The target is an SCP2 sterol-binding domain-containing protein from Bacillota.

Target sequence: MATAEELREALEDFVFRYREEPRLKVMNRDWDRVLHVAPTDLPEGHFTLRVKDGDVFLEDGAPENPDMVLRATSDLLTDLFFGDISPTEPYMKGDLRIEASEEDTMRLDVITLMIWGE

Starting binder sequence: DLEEVIEEIIERFYELMGVNPEAFRKLIKKYGGNPESLKLFVKYIEKNFDVVLEEAEEEAEEA

Backbone model:
Amino acid sequence: MATAEELREALEDFVFRYREEPRLKVMNRDWDRVLHVAPTDLPEGHFTLRVKDGDVFLEDGAPENPDMVLRATSDLLTDLFFGDISPTEPYMKGDLRIEASEEDTMRLDVITLMIWGE
Amino acid sequence: DLEEVIEEIIERFYELMGVNPEAFRKLIKKYGGNPESLKLFVKYIEKNFDVVLEEAEEEAEEA
Repeated sequence: MATAEELREALEDFVFRYREEPRLKVMNRDWDRVLHVAPTDLPEGHFTLRVKDGDVFLEDGAPENPDMVLRATSDLLTDLFFGDISPTEPYMKGDLRIEASEEDTMRLDVITLMIWGE
Repeated sequence: DLEEVIEEIIERFYELMGVNPEAFRKLIKKYGGNPESLKLFVKYIEKNFDVVLEEAEEEAEEA
């Protein structure tokens, strides 16, 4: 089980990598969204990733009105946001639950691809 | 036909955004079992292609 600090470090690394790809800002500038990072096994490890004007911001705590929710164990979420594993297989196995519209899920898939797709 | 369109999209994404074609094909397998999901994905990509072109123009002006 990862700690809340470990998950925060993964999310901070993700935000850093996102910002290193300027094409993501252009691609996402019309996509304002609130993402709830929701560990199933770590009540104090809930976080918010806010997308606004193509930028991503990390906030502590669960959002009031999320547009998207990622539900998985704290270990899985930490590995995902460090880029150590692809989300596809856990999603297909049911270990990662994505509560989002199909279009929003596709956007997340492309973002992941642009950051860690070689 | 649809497969040919997808291959063109993969190649353009690599050329314009630097996305590895093999990584893109792995992502597409997620949608490939449902033709309607794959069509929606293609429409999504076409929409974001215009946004990428705008960024390329801005970067060219910066240079």

All structures and outcomes here were computed, with each design judged at its predicted interface, and none was measured.

The first mutant combined N20->E, F24->L and V51->A, and it ranked worse than the starting design. Binder N20, in a loop, had rested against the target's E118, and F24 in helix 2 against the target's L113, while V51 had no stable partner. A glutamate near E118 might have been repelled, but the mutant could not be placed reliably on the target, so the cause stayed open.

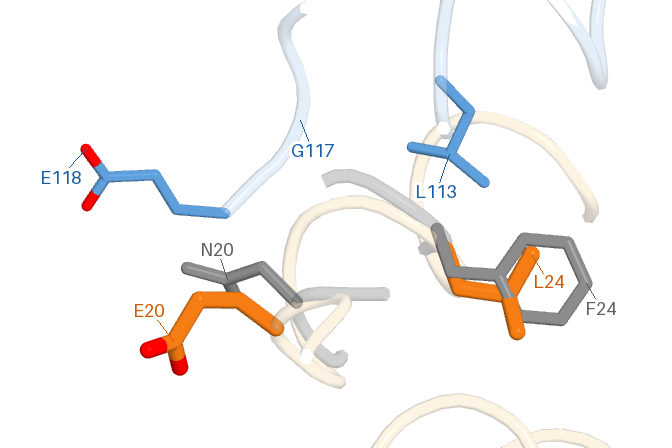
N20->E and F24->L near target L113, G117 and E118, with old side chains in gray, new ones in orange and target residues in blue. These views use one predicted model apiece and draw its polar contacts as dashes; some don't hold up in repeat predictions, and the text doesn't count them.

With E8->Y, K47->G and V51->A, the design came out behind in the prediction. None of these binder positions had held a steady contact, and the mutant's docking was uncertain, so contacts offered no explanation. Glycine tends to loosen helices, and at position 47 it may have unsettled helix 3.

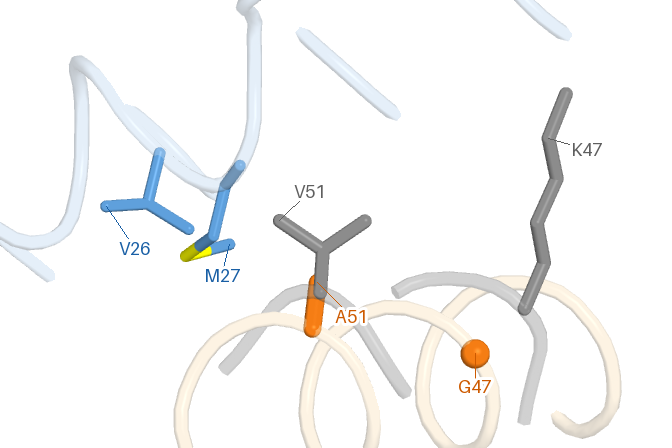
V51->A and K47->G, with target V26 and M27.

D1->S, K47->G and A63->N also brought a predicted loss. The binder's two ends and K47 had all lacked a regular partner on the target, and again no trustworthy complex emerged. The recurring glycine was a suspect, though it was never tested alone.

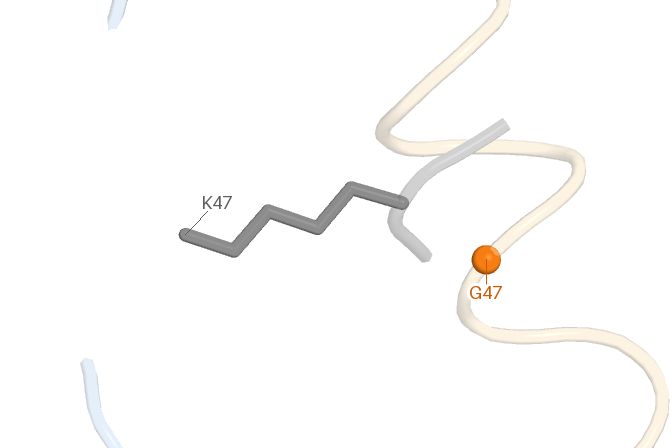
K47->G, with no target residue near enough to be drawn.

F13->Y, V19->L and F41->E together ranked far worse. In the parent, still the starting design, F13 had grazed the target's V110, V19 had leaned on its L113, and F41 in helix 3 had covered its M106. The mutant had no dependable binding geometry. Putting a charge against a nonpolar methionine was plausibly the most costly change, although the other two could have contributed.

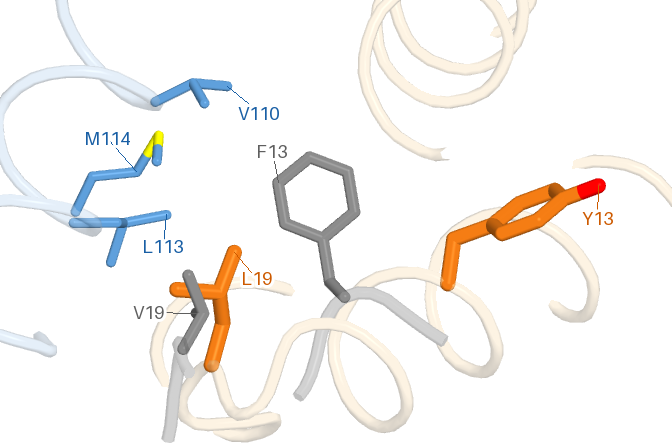
V19->L and F13->Y beside target V110, L113 and M114.

The mutant carrying G32->S, Y44->I and V51->A came out ahead in the prediction. Y44, in helix 3, had lain against the target's M106 and R107 and hydrogen-bonded to the arginine. Isoleucine gave up R107, kept M106 and reached the target's E103. A51 brushed the target's V26, S32 found no lasting partner, and the unchanged binder K47 gained a salt bridge to the target's D30.

The smaller side chains may have let helix 3 settle differently, though no one mutation could be credited. The tyrosine's hydrogen bond was evidently dispensable in this combination. This mutant became the parent.

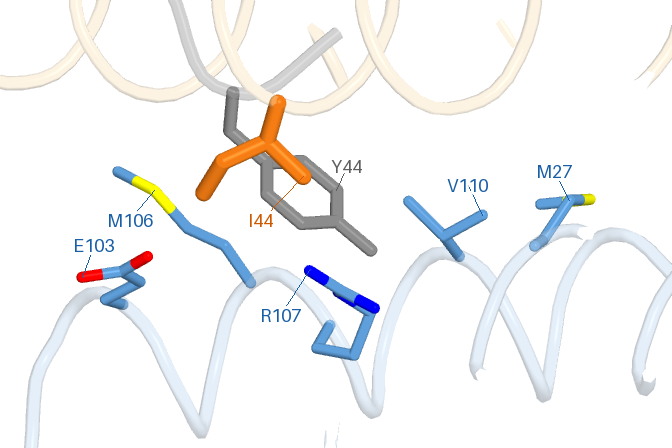
Y44->I among target M27, E103, M106, R107 and V110.

A predicted loss followed from K30->R, F41->M and V52->Q. Binder K30 had formed a salt bridge with the target's D109, F41 had sat on its M106 and V110, and V52 on its R23 and M27. Arginine kept the charge, but methionine replaced a rigid ring with a flexible chain, and glutamine made a nonpolar contact polar. Any of these might have mattered, and the model was too uncertain to show which.

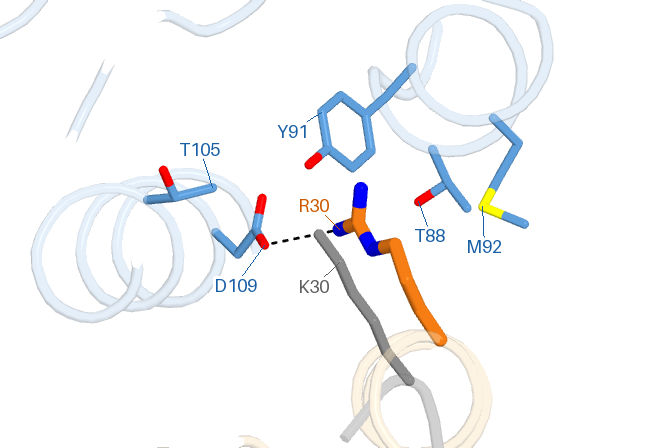
K30->R near target Y91, T105 and D109.

K30->T, Y31->L and A51->V fell far behind the parent in the prediction. In helix 2, K30 and Y31 had both engaged the target's D109, by a salt bridge and a hydrogen bond, while the tyrosine ring lay on the target's M106. A51 had only skimmed the target's V26. No convincing complex formed, but threonine has no charge and leucine no hydroxyl, so leaving the aspartate without these partners was a reasonable explanation.

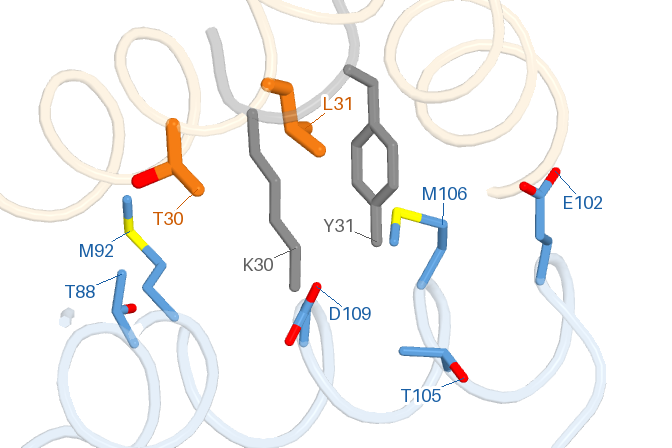
Y31->L and K30->T, with target E102, T105, M106 and D109.

Combining V19->W, S37->H and E55->V gave a large predicted loss. V19 had nestled against the target's L113, S37 had hydrogen-bonded to its E102, and E55 had lain along its V26. The new contacts could not be read with confidence. Tryptophan and histidine are much larger than the residues they replaced, so crowding was one possibility.

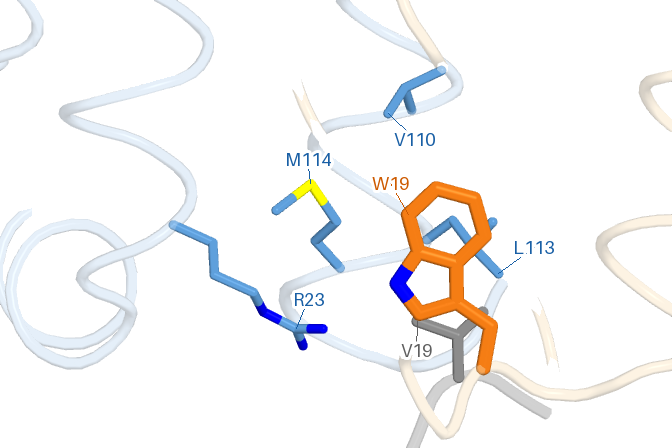
V19->W beside target R23, V110, L113 and M114.

The mutant with F24->A, Y31->F and L40->F ranked far worse and had no well-defined position on the target. Alanine removed the ring that had met the target's L113. Phenylalanine at 31 lacked the hydroxyl that had bonded to the target's D109, and at 40 it added bulk where leucine had fitted against the target's E103 and M106. Both mutants lacking the Y31 hydroxyl had now fared badly, which suggested a role for it without isolating one.

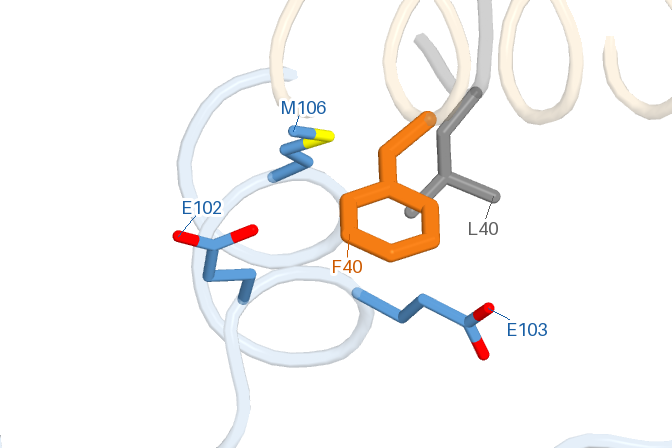
L40->F facing target E102, E103 and M106.

L16->Q, M17->D and N48->R came out behind in the prediction. At the end of helix 1, position 16 lost its backbone hydrogen bond to the target's R23. M17 had packed against the target's R23 and M114, whereas aspartate sat near the negative charge of its E21. R48 kept the asparagine's contact with the target's M27 and extended to its M114 and R23, but this brought two arginines together. Binder V52 also slipped off M27. Charge repulsion and lost packing probably outweighed the added reach.

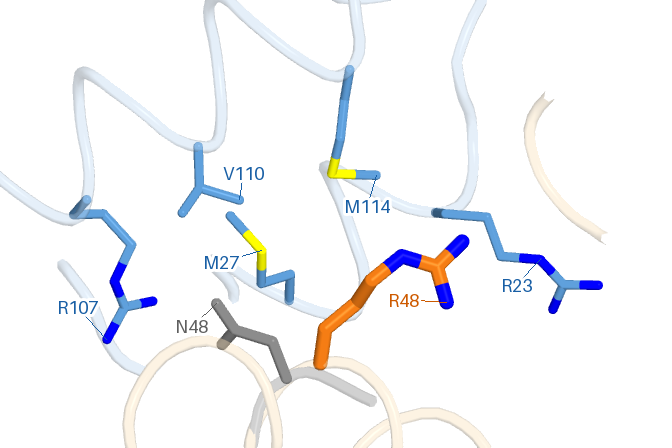
N48->R among target R23, M27, R107, V110 and M114.

V5->R, N20->E and F24->L produced a predicted gain. Position 5 stayed off the interface, E20 gave up the asparagine's faint touch on the target's G117, and L24 met the target's L113 as phenylalanine had. These contacts did not explain the gain. N20->E and F24->L had also been in the first mutant, so their effect seemed to depend on the surrounding sequence, or else R5 made the difference. All three were carried forward in the new parent.

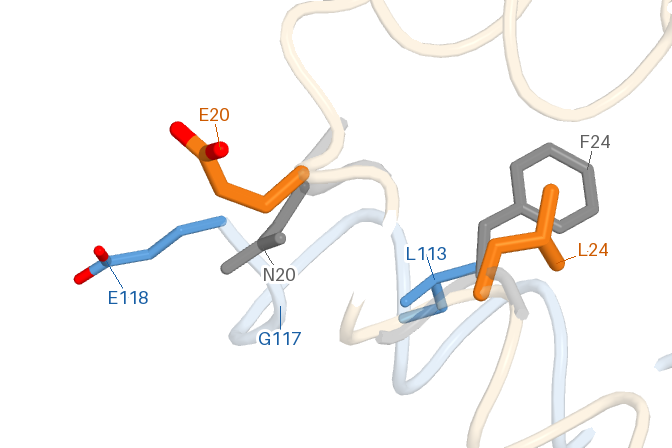
N20->E and F24->L, with target L113, G117 and E118.

With K47->Y, A51->Y and E55->L along helix 3, the design ranked worse. In the parent, K47 had paired with the target's D30, despite lying near its positive R107, and E55 had paired with its R29 while resting on its V26. Y47 only grazed D30, and L55 made slight contact with the target's R23 and V26. Y51 did pack against V26 and R29, but that apparently did not compensate for the lost salt bridges and looser contacts on either side.

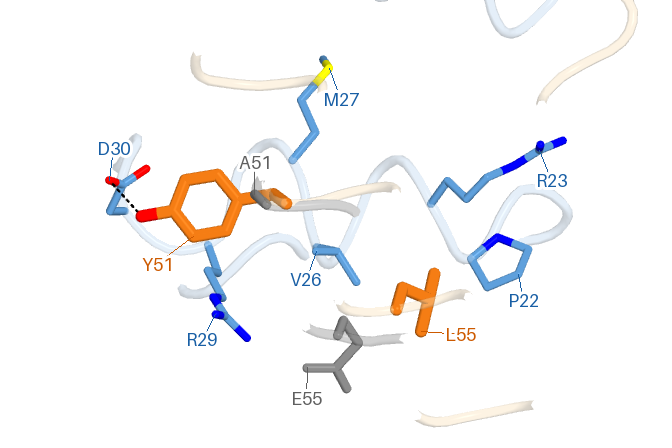
E55->L and A51->Y near target R23, V26, R29 and D30.

G18->H, N48->W and A51->S led to a predicted loss. Position 18 still had no steady partner, W48 lay on the target's M27 as asparagine had, and S51 brushed the target's V26 as alanine had. The contacts therefore said little. Glycine can adopt backbone angles that other residues resist, so replacing it may have strained the loop after helix 1.

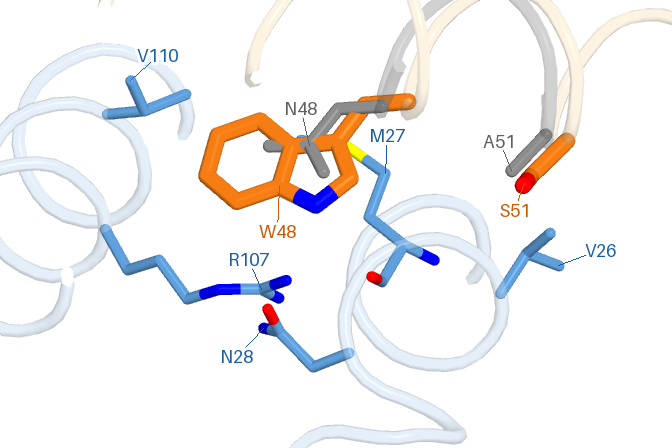
N48->W and A51->S, with target V26, M27, R107 and V110.

F13->M, G18->N and V19->A came out far behind in the prediction. F13 had packed against the target's M114, but methionine only skimmed M114 and L113. A19 kept the contact with L113 using a smaller side chain, and N18 had no regular partner. Elsewhere, binder A23 met the target's E118 and K47 moved clear of the target's R107. Thinner cover over the nonpolar patch, perhaps with loop strain, seemed to outweigh those changes.

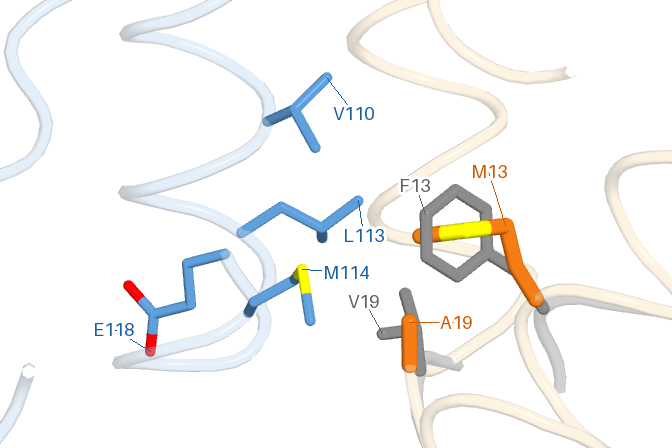
V19->A and F13->M beside target V110, L113, M114 and E118.

The pair I45->L and A63->N ranked far better. L45 in helix 3 touched the target's V110 as lightly as isoleucine had, and the terminal N63 made no stable contact. The differences appeared elsewhere. Binder M17 gained a backbone hydrogen bond to the target's R23 and packing on its M27, and V19 reached its M114, while L24 left its L113.

Leucine suits a helix better than isoleucine does and may have subtly reseated the binder's helices, though the two mutations were not tested apart on this parent. Both were kept, making this mutant the parent.

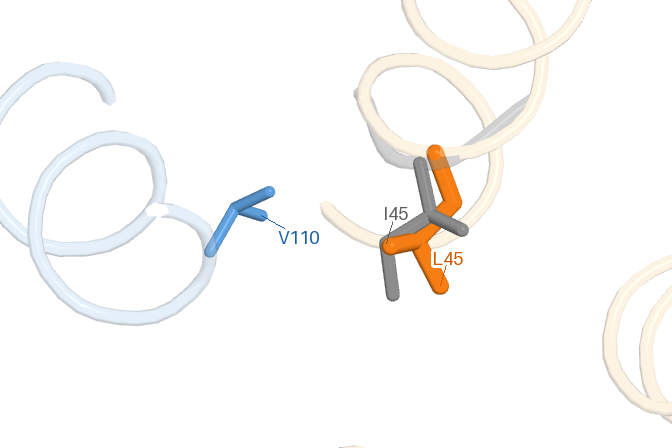
I45->L next to target V110.

L40->D with E55->K ranked about level with the parent, which was retained. D40 still met the target's M106, but it lost the leucine's contact with the target's E103 and lay near its negative E102. K55 stayed on the target's V26 without the salt bridge to its R29. The contacts looked poorer than the outcome, suggesting that these positions tolerated change and that the R29 bridge was not essential.

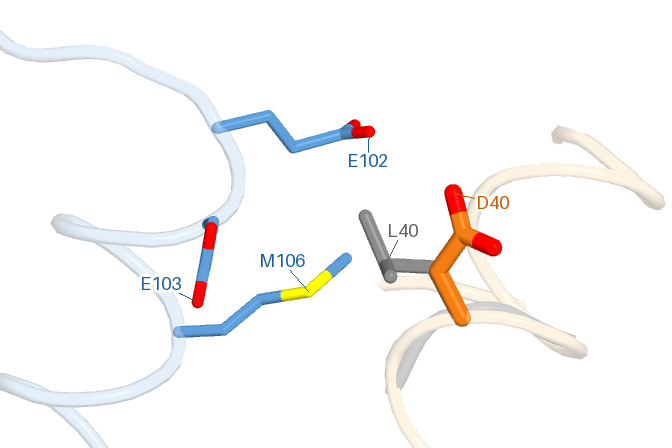
L40->D facing target E102, E103 and M106.

M17->D, S37->M and I44->T resulted in a large predicted loss. D17 formed a salt bridge with the target's R23, but it gave up the backbone bond and the packing on the target's R23, M27 and M114, and again lay near its E21. M37 traded a hydrogen bond to the target's E102 for packing on E102 and M106. T44 only grazed the target's M106 and V110, where isoleucine had sat firmly on E103 and M106.

Binder L24 regained the target's L113 and K30 reached its Y91, but V19 lost the target's M114, F41 its V110 and K47 its D30. Polar replacements at 17 and 44 probably weakened the nonpolar center of the interface more than a new salt bridge could repay.

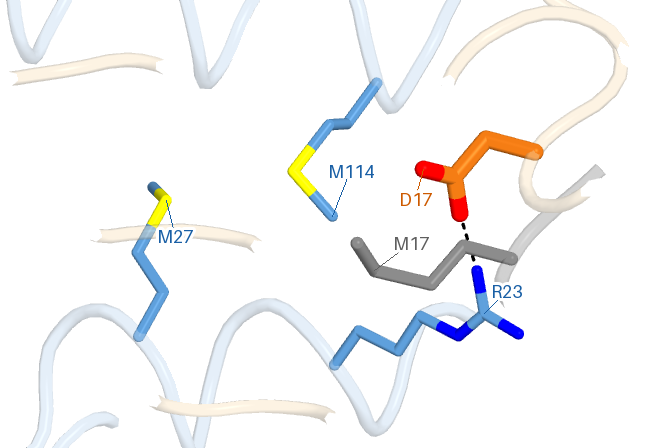
M17->D near target R23, M27 and M114.

The best design overall was the mutant that added I45->L and A63->N, having inherited G32->S, Y44->I, V51->A, V5->R, N20->E and F24->L. It ranked far better than the start, with a confidently predicted interface.

Final binder sequence: DLEERIEEIIERFYELMGVEPEALRKLIKKYSGNPESLKLFVKILEKNFDAVLEEAEEEAEEN

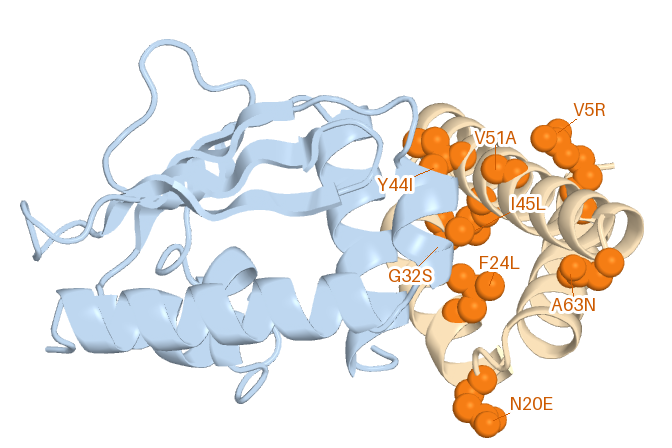
The whole final complex, with the target in pale blue, the binder in pale orange and side chains that differ from the start as orange spheres.

For this target, the predictions favored nonpolar cover over its M27, M106, V110, L113 and M114. On the binder, that meant methionine at 17, valine at 19, leucine at 27, phenylalanine at 41, isoleucine at 44 and valine at 52, with leucine at 45 at the margin. Around that center, the favored designs offered polar partners to the target's charges: K30 and the Y31 hydroxyl to D109, S37 to E102, and K47 to D30. Binder positions 40 and 55 appeared more forgiving.

Since the mutations always came in groups, the cautions apply to combinations. The predictions disfavored those that put acidic residues at binder positions 17 or 41, brought an arginine close to the target's R23, or stripped its D109 of partners. They also went against those that placed glycine within the binder's helix 3, replaced its loop glycine at 18, or added bulky side chains at 19, 48 or 51.